Substitutions in a minibinder against the methyltransferase UbiE

A tryptophan sits among the nonpolar side chains of this site, with a glutamine, an arginine and a lysine also within the binder's reach. The target is the ubiquinone/menaquinone biosynthesis C-methyltransferase UbiE from Candidatus Margulisbacteria bacterium GWF2_35_9, possibly just one domain of it. The complexes are models, and every outcome is computed from them, not measured.

Target: MIDFSKIKSVLDLACGQGVFERQLDSKTIYLGVDISKSFIEEAKSKQKSLNHQFAVGHVSKSLPIKKNDFDLAIIILALQNIENINGVIENASKYLKTGGKFLMVLNHPMFRIPRQTSWGMDEKNKAQYRRIDRYMSELNIPISTNPGQMEKSEMTWSFHHPLSKYSESLWQNGFLIERIEEWVSDKKSTGGKARMENRSREEIPMFMTIVAIKK

Starting binder, 94 residues: MEFEIYSQYGMNALILKLLEKLGLIKPVSKAEKEKVMKESYLKMEKFASEILNKAKDPNAKVKFYTIDIDGEEYEVIFYKENGKLKTDIKNLEQ

In silico complex, binder last:
């Protein structure tokens, strides 16, 4: 849980098209970074405030950022698409103030592994359950395949890690995990399978938030 | 020929919902979330159309893997049939 009233400056790592920035208070100092030039151009075109800036950059590599005292660094649903997660966590540590917070929102590393997790059904007991395979494996899963593309920079990957890998990288970079939150869907099914589908959604989280504090 | 894409365009409404749940933004109306979802779909459609126009293969398909506002994974497939853009949508969670 983040006390939003204490957040005066935000570093948005892999900010995409600037969805977060458009909802921020105009007085908040904000820097959004994304590797996609086209996403940054779109974000700048819709920029809400002069206090909100955008830059093209690879968030796991050296960034030309002079400020090193952000209150909050955030990465939302992008870390699983970045090969060098330690590089991202290192950058978050570098640019946060002491006592600053790093917020990560992930596809749940246990329940949401591309091609390795799925719903199953126990028909005898009328129960839907979550199948999980290969959770402790490090997996590189190609997501974007285009046989006509001439550049590898257009290929996208999913990089699966167990939670312990994120925990170790955070610890090595001067973070302590302050809070983990797990998010269930609030979707309600109707029809003959609604009871078991709704139950399984309430029991099986699909997203994980980690809040880490820089020592 | 199939083009498989993990679409950031499809996740903007989910990102808003998650930011709202985290208390990082003020609540966003249902209408605004619906607008963001529609805009995301139109961007996927535009991107797919551009790929299909360049592919030269009349049987080319563009697949997006996206996550909706309820956190469910979808496969959205764009292709041309008789010169017209067609879309198939499959919920991968079922």
């Amino acid at each position: 849980m983040i006390d939003f009233s204490k957040i005066k400056s935000v570093l948005d790592l892999a900010c995409g098209q600037g969805v977060f920035e458009r909802q921020l208070d105009s007085k908040t100092i904000y820097l959004g970074v994304d590797i996609s030039k086209s996403f940054i151009e779109e974000a700048k075109s819709k920029q809400k405030s002069l206090n909100h800036q955008f830059a093209v950059g690879h968030v796991s590599k050296s960034l030309p950022i002079k400020k090193n005292d952000f209150d909050l660094a955030i990465i939302i649903l992008a870390l699983q698409n970045i090969e060098n997660i330690n590089g991202v966590i290192e950058n978050a540590s570098k640019y946060l103030k002491t006592g600053g917070k790093f917020l990560m929102v992930l596809n749940h590393p246990m329940f949401r592994i591309p091609r390795q997790t799925s719903w199953g059904m126990d028909e005898k007991n009328k129960a839907q359950y979550r199948r999980i395979d290969r959770y402790m494996s490090e997996l590189n899963i190609p997501i974007s395949t285009n046989p006509g593309q001439m550049e590898k920079s257009e290929m996208t990957w999913s990089f699966h890690h167990p939670l312990s890998k994120y925990s170790e990288s955070l610890w090595q970079n001067g973070f302590l995990i302050e809070r983990i939150e797990e998010w269930v869907s609030d979707k309600k099914s109707t029809g003959g399978k609604a009871r078991m589908e709704n139950r399984s959604r309430e029991e099986i989280p699909m997203f994980m938030t980690i809040v880490a504090i820089k020592k | 020929m199939e083009f498989e894409i993990y679409s950031q365009y499809g996740m903007n409404a989910l990102i808003l919902k998650l930011l709202e749940k985290l208390g990082l933004i003020k609540p966003v109306s249902k209408a605004e979330k619906e607008k963001v979802m529609k805009e995301s779909y139109l961007k996927m459609e535009k991107f797919a159309s551009e790929i299909l126009n360049k592919a030269k293969d009349p049987n080319a398909k563009v697949k997006f893997y996206t996550i909706d506002i309820d956190g469910e994974e979808y496969e959205v497939i764009f292709y041309k049939e008789n010169g017209k853009l067609k879309t198939d949508i499959k919920n991968l969670e079922q």

Each variant is made from, and compared with, the best design so far. Substitutions always refer to the binder.

Variant 1. Strand residue Y6 lies against target N81 and I143, while N12, in the first helix, hydrogen-bonds to target Q17 and touches V19. What do Y6F and N12I do? Prediction: The rank is about the same, and the starting design stays. F6 meets target I143 and T156, and I12 keeps V19. Binder K43 now hydrogen-bonds to Q17, perhaps offsetting the lost bond.

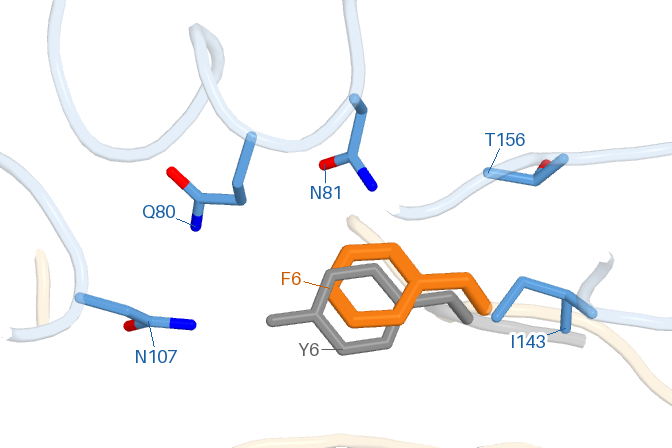
Y6F near target N81, I143 and T156, with the old side chain gray, the new one orange and target residues blue. Each close-up shows one of several predicted models, with close polar atoms joined by dashes; a bond that most other predictions lack is treated as absent in the text.

Variant 2. In the first helix, Y9 contacts target Q17 and F39, and L22 contacts L103, W183 and T209. How do Y9M and L22A fare? Prediction: Binding is predicted to be tighter, and both carry forward. M9 has no lasting contact and A22 only grazes the target, but binder L18 gains V105, W183 and F207. Removing bulk may let the helix settle closer.

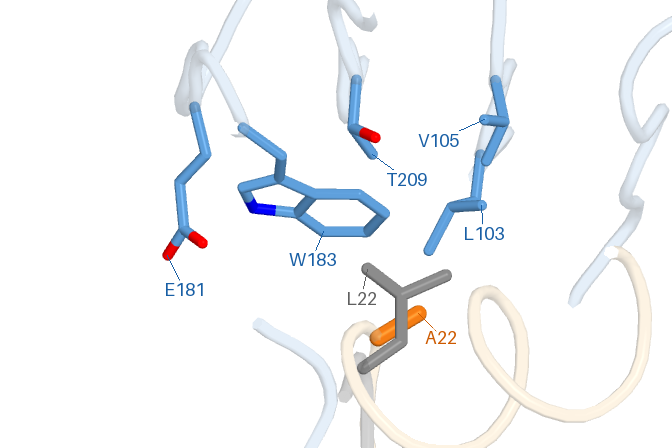
L22A near target L103, W183 and T209.

Variant 3. M9 has no stable partner, L18 rests on target L77, V105, W183 and F207, and strand residue Y74 brushes K187. What follows from M9V, L18M and Y74Q? Prediction: The calculation favors them, and all carry forward. V9 reaches target F39, M18 keeps V105 and F207, and Q74 has no lasting contact. Restored nonpolar contact with F39 may help, though no substitution is tested alone.

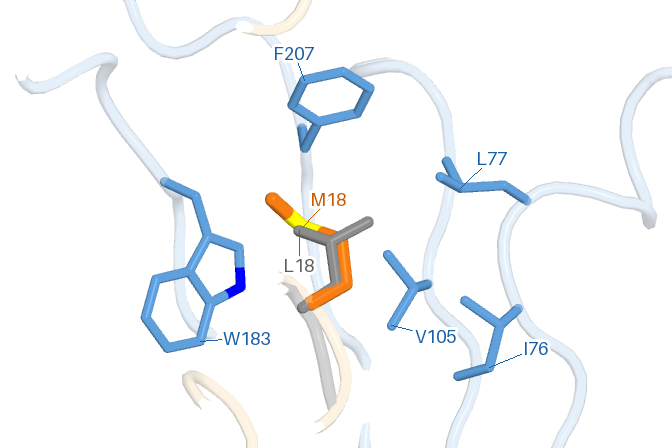
L18M near target L77, V105, W183 and F207.

Variant 4. F3 grazes target N146 and Q149, loop residue D70 touches K187 near the like-charged D186, and N91 brushes K187. What about F3L, D70E and N91Q? Prediction: Predicted binding is much weaker. L3 loses contact, Q91 changes little, and E70 hydrogen-bonds to the target D186 backbone while pressing against that residue. Crowding acids together, or losing the ring at position 3, may be costly.

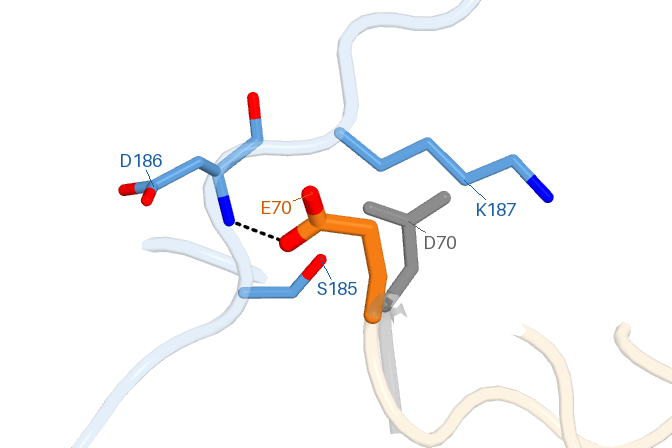
D70E near target S185, D186 and K187.

Variant 5. Helix residue L14 lies on target L77 and F207, and strand residue E73 forms a salt bridge with R112. How do L14P and E73Q compare? Prediction: The variant ranks far lower. P14 only skims target L77, and Q73 touches R112 without pairing charges. Proline lacks the backbone hydrogen a helix needs, so distortion may add to these losses.

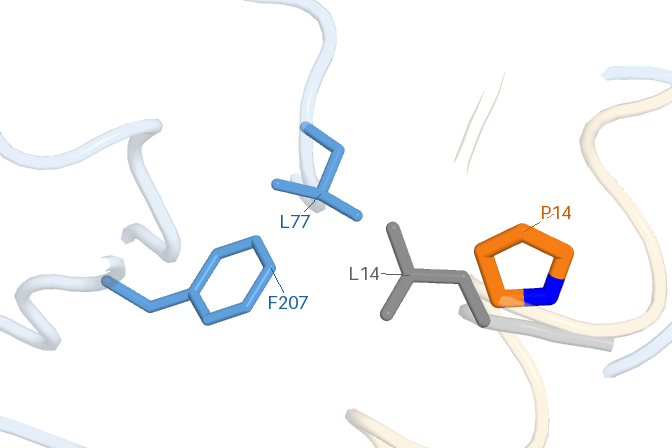
L14P near target L77 and F207.

Variant 6. Helix residue L19 contacts target F20 and I76, loop residue L24 nestles among I2, F4, F20, I74 and L103, and E32 brushes Q23. What do L19M, L24I and E32D bring? Prediction: They are strongly disfavored by the calculation. M19 keeps its partners, I24 loses target F4, and D32 loses contact. Since the nonpolar character is preserved at 19 and 24, shape may matter there.

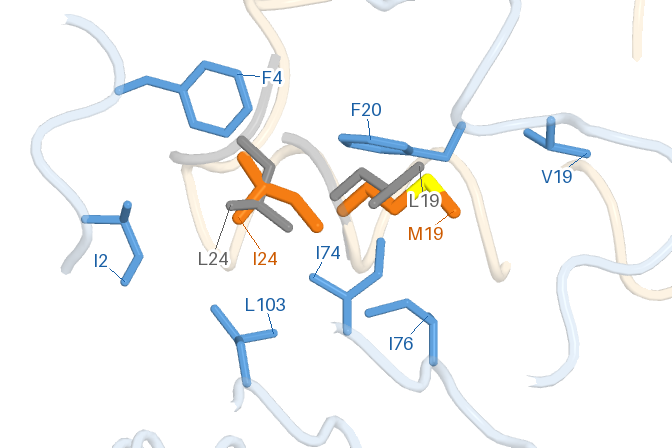
L24I and L19M near target I2, F4, F20, I74 and I76.

Variant 7. L19 sits on target F20 and I76, and strand residue E72 forms salt bridges with K187 and R201. What happens with L19P and E72Q? Prediction: The pair is predicted to diminish binding greatly. P19 keeps its neighbors and Q72 hydrogen-bonds to the same partners, but the binder moves, losing contact with target Q17, F39 and T156. Helix strain and lost charge attraction are both plausible causes.

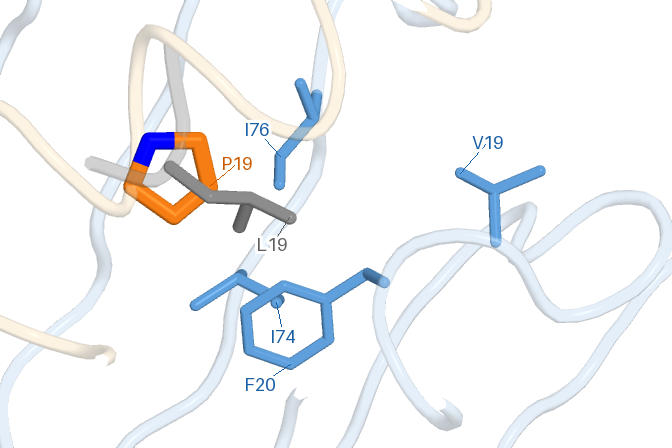
L19P near target F20 and I76.

Variant 8. V9 touches target F39, L24 occupies the cluster around F4 and F20, and strand residue Y65 grazes I143. How do V9K, L24F and Y65F rank? Prediction: They rank far lower. The model cannot place the binder reliably, so new contacts cannot be read. An oversized ring at 24 or a charge beside F39 could be responsible.

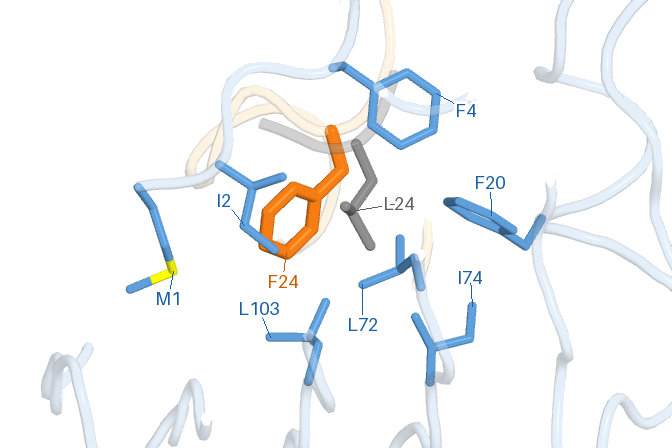
L24F near target I2, F4, F20, I74 and L103.

Variant 9. Y6 contacts target I143 and T156, and L19 contacts F20 and I76. What is the effect of Y6R and L19F? Prediction: The variant is predicted to bind much more weakly. R6 keeps only I143. F19 retains its partners, but the binder repositions and its L24 loses target I74. The larger ring may push the helix out of place.

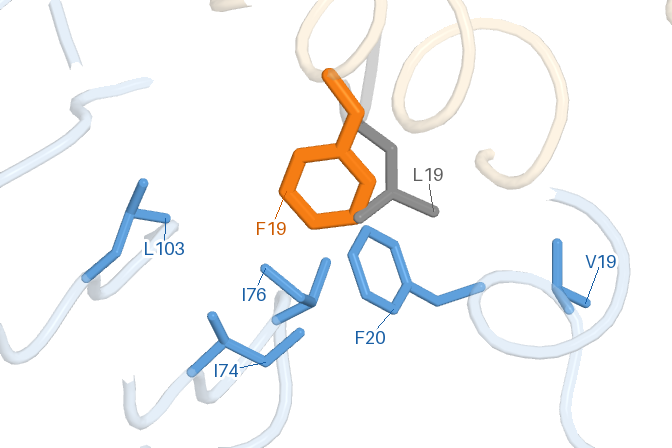
L19F near target F20, I74 and I76.

Variant 10. F3 lightly touches target N146 and Q149, helix residue L16 lies on V19 and Q23, and E93, near the chain's end, brushes W119. What do F3I, L16V and E93K do? Prediction: Predicted binding is weaker. I3 loses contact, V16 only skims V19, and the binder sits differently. K93 meets target W119 and R201 and hydrogen-bonds to Q128, E197 and S200, which apparently fails to offset the lost nonpolar packing.

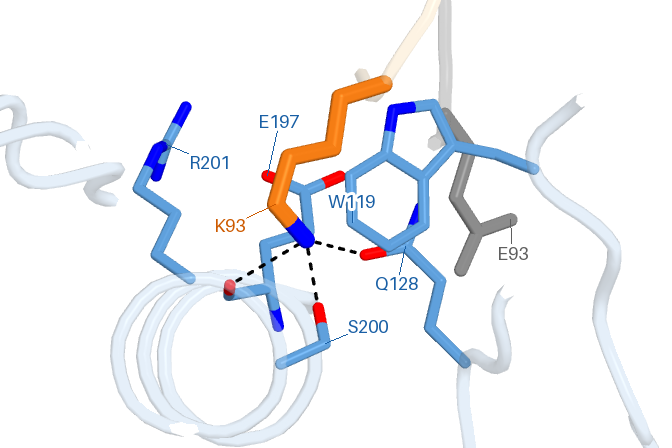
E93K near target W119, Q128, E197, S200 and R201, with the old binder laid onto the new pose.

Variant 11. With F3 still grazing target N146 and Q149, and E93 grazing W119, how do F3M and E93A fare? Prediction: The calculation disfavors them. M3 brushes N146, A93 brushes W119 and Q128, and binder K43 loses its hydrogen bond to target Q17. These small changes offer no clear explanation.

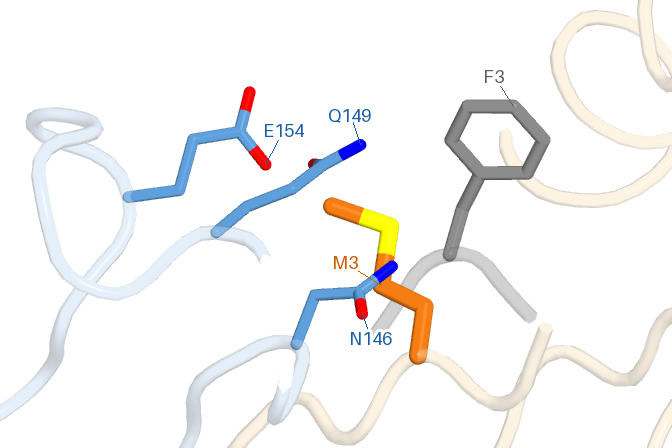
F3M near target N146 and Q149.

Variant 12. On the first strand, E2 hydrogen-bonds through its backbone to target N146, while E4 bonds to the T145 backbone and touches N146. What about E2R and E4V? Prediction: The rank hardly changes, and neither is kept. R2 skims target N146 and P147, and V4 rests on S144. Neither glutamate side chain seems essential.

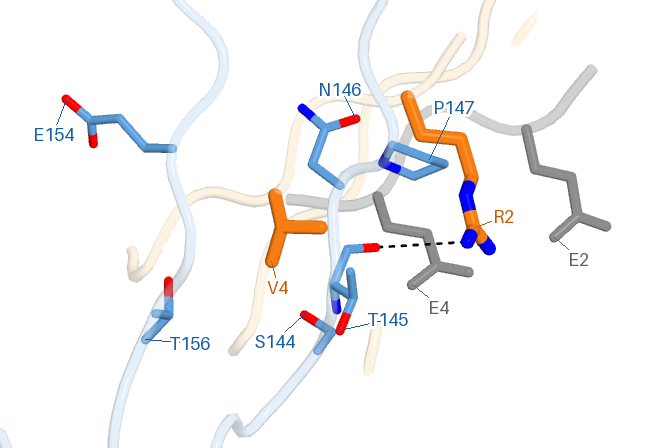
E4V and E2R near target S144, T145, N146 and P147.

Variant 13. Loop residue Q8 brushes target D34 and F39, and L24 contacts I2, F4, F20, I74 and L103. What follows from Q8I and L24Q? Prediction: Predicted binding is far weaker. I8 grazes target L77, and Q24 loses F20 and I74. A polar amide probably suits this oily cluster poorly, consistent with a close fit for leucine.

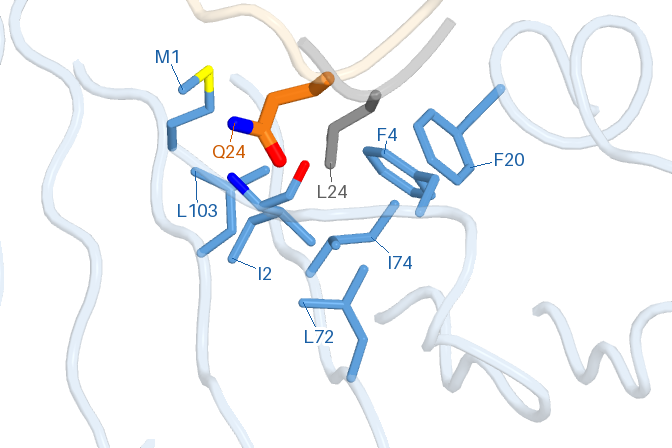
L24Q near target I2, F4, F20, I74 and L103.

Variant 14. E2 makes its backbone hydrogen bond to target N146, and F3 skims N146 and Q149. How do E2V and F3Y compare? Prediction: The pair is predicted to boost binding, and both carry forward. V2 has no lasting contact, while Y3 lies against target P147. Aromatic rings stack well on proline, a possible reason, though V2 may also contribute.

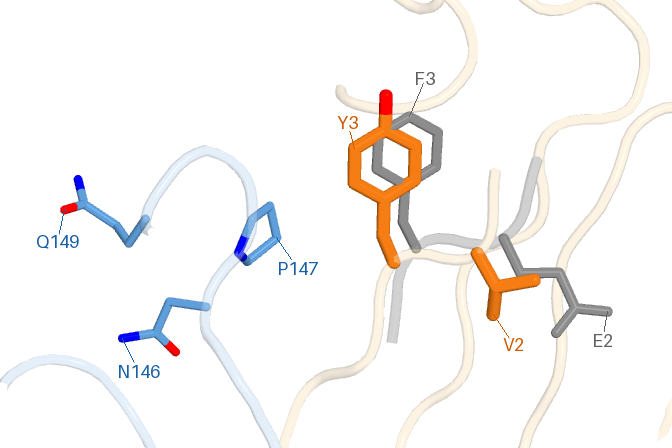
F3Y and E2V near target N146, P147 and Q149.

Variant 15. Y6 contacts target I143 and T156 and hydrogen-bonds through its backbone to S144, while E93 grazes W119. What do Y6I and E93H do? Prediction: The variant ranks lower. I6 trades target T156 for R115, and H93 meets W119 and R201 and hydrogen-bonds to Q128 and S200. The binder moves, losing its V9 contact with F39 and its E4 backbone bond to T145. The ring at 6 may help hold the strand in position.

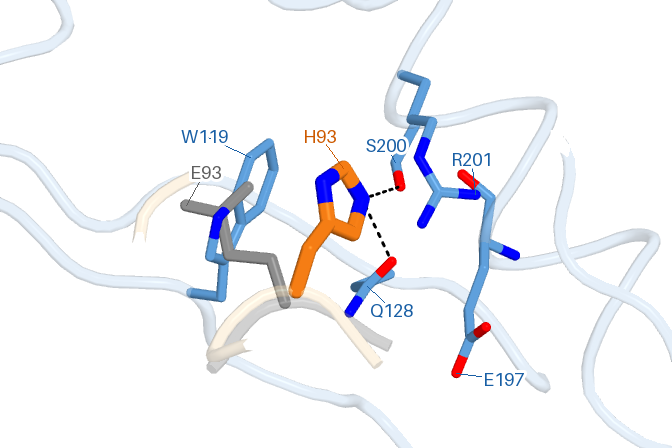
E93H near target W119, Q128, S200 and R201, with the old binder laid onto the new pose.

The best design overall is variant 14, which differs from the start by E2V, F3Y, Y9V, L18M, L22A and Y74Q. It ranks far higher than the start, and its interface is modelled with confidence.

Final binder: MVYEIYSQVGMNALILKMLEKAGLIKPVSKAEKEKVMKESYLKMEKFASEILNKAKDPNAKVKFYTIDIDGEEQEVIFYKENGKLKTDIKNLEQ

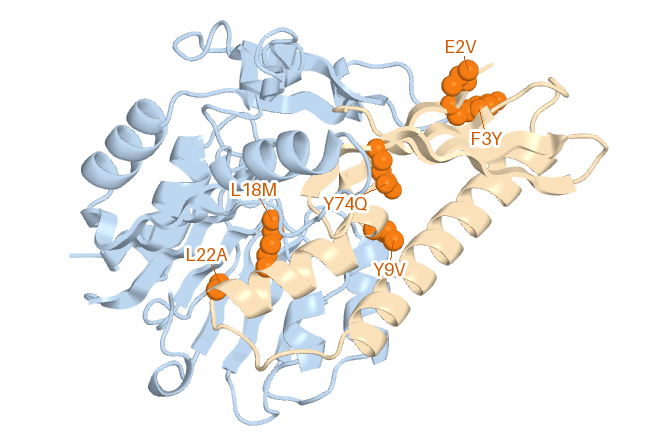
The whole final complex, with the target pale blue, the binder pale orange and side chains that differ from the start as orange spheres.

The predictions favor a nonpolar helix face with closely fitted side chains, although the substitutions came in groups and individual roles remain inferences. Binder L14 and M18 cover target L77 and F207, with M18 and the small A22 beside W183. Leucine is favored at 19, against target F20 and I76, and at 24, among I2, F4, F20 and I74. Valine at 9 suits target F39.

Around this core, the predictions favor aromatic rings at binder positions 3 and 6, facing target P147 and I143, backbone pairing with S144 and T145, and a glutamate at 72 for K187 and R201. They argue against proline in the first helix, reshaping positions 19 or 24, lengthening the acid beside target D186, and seeking extra contacts through position 93.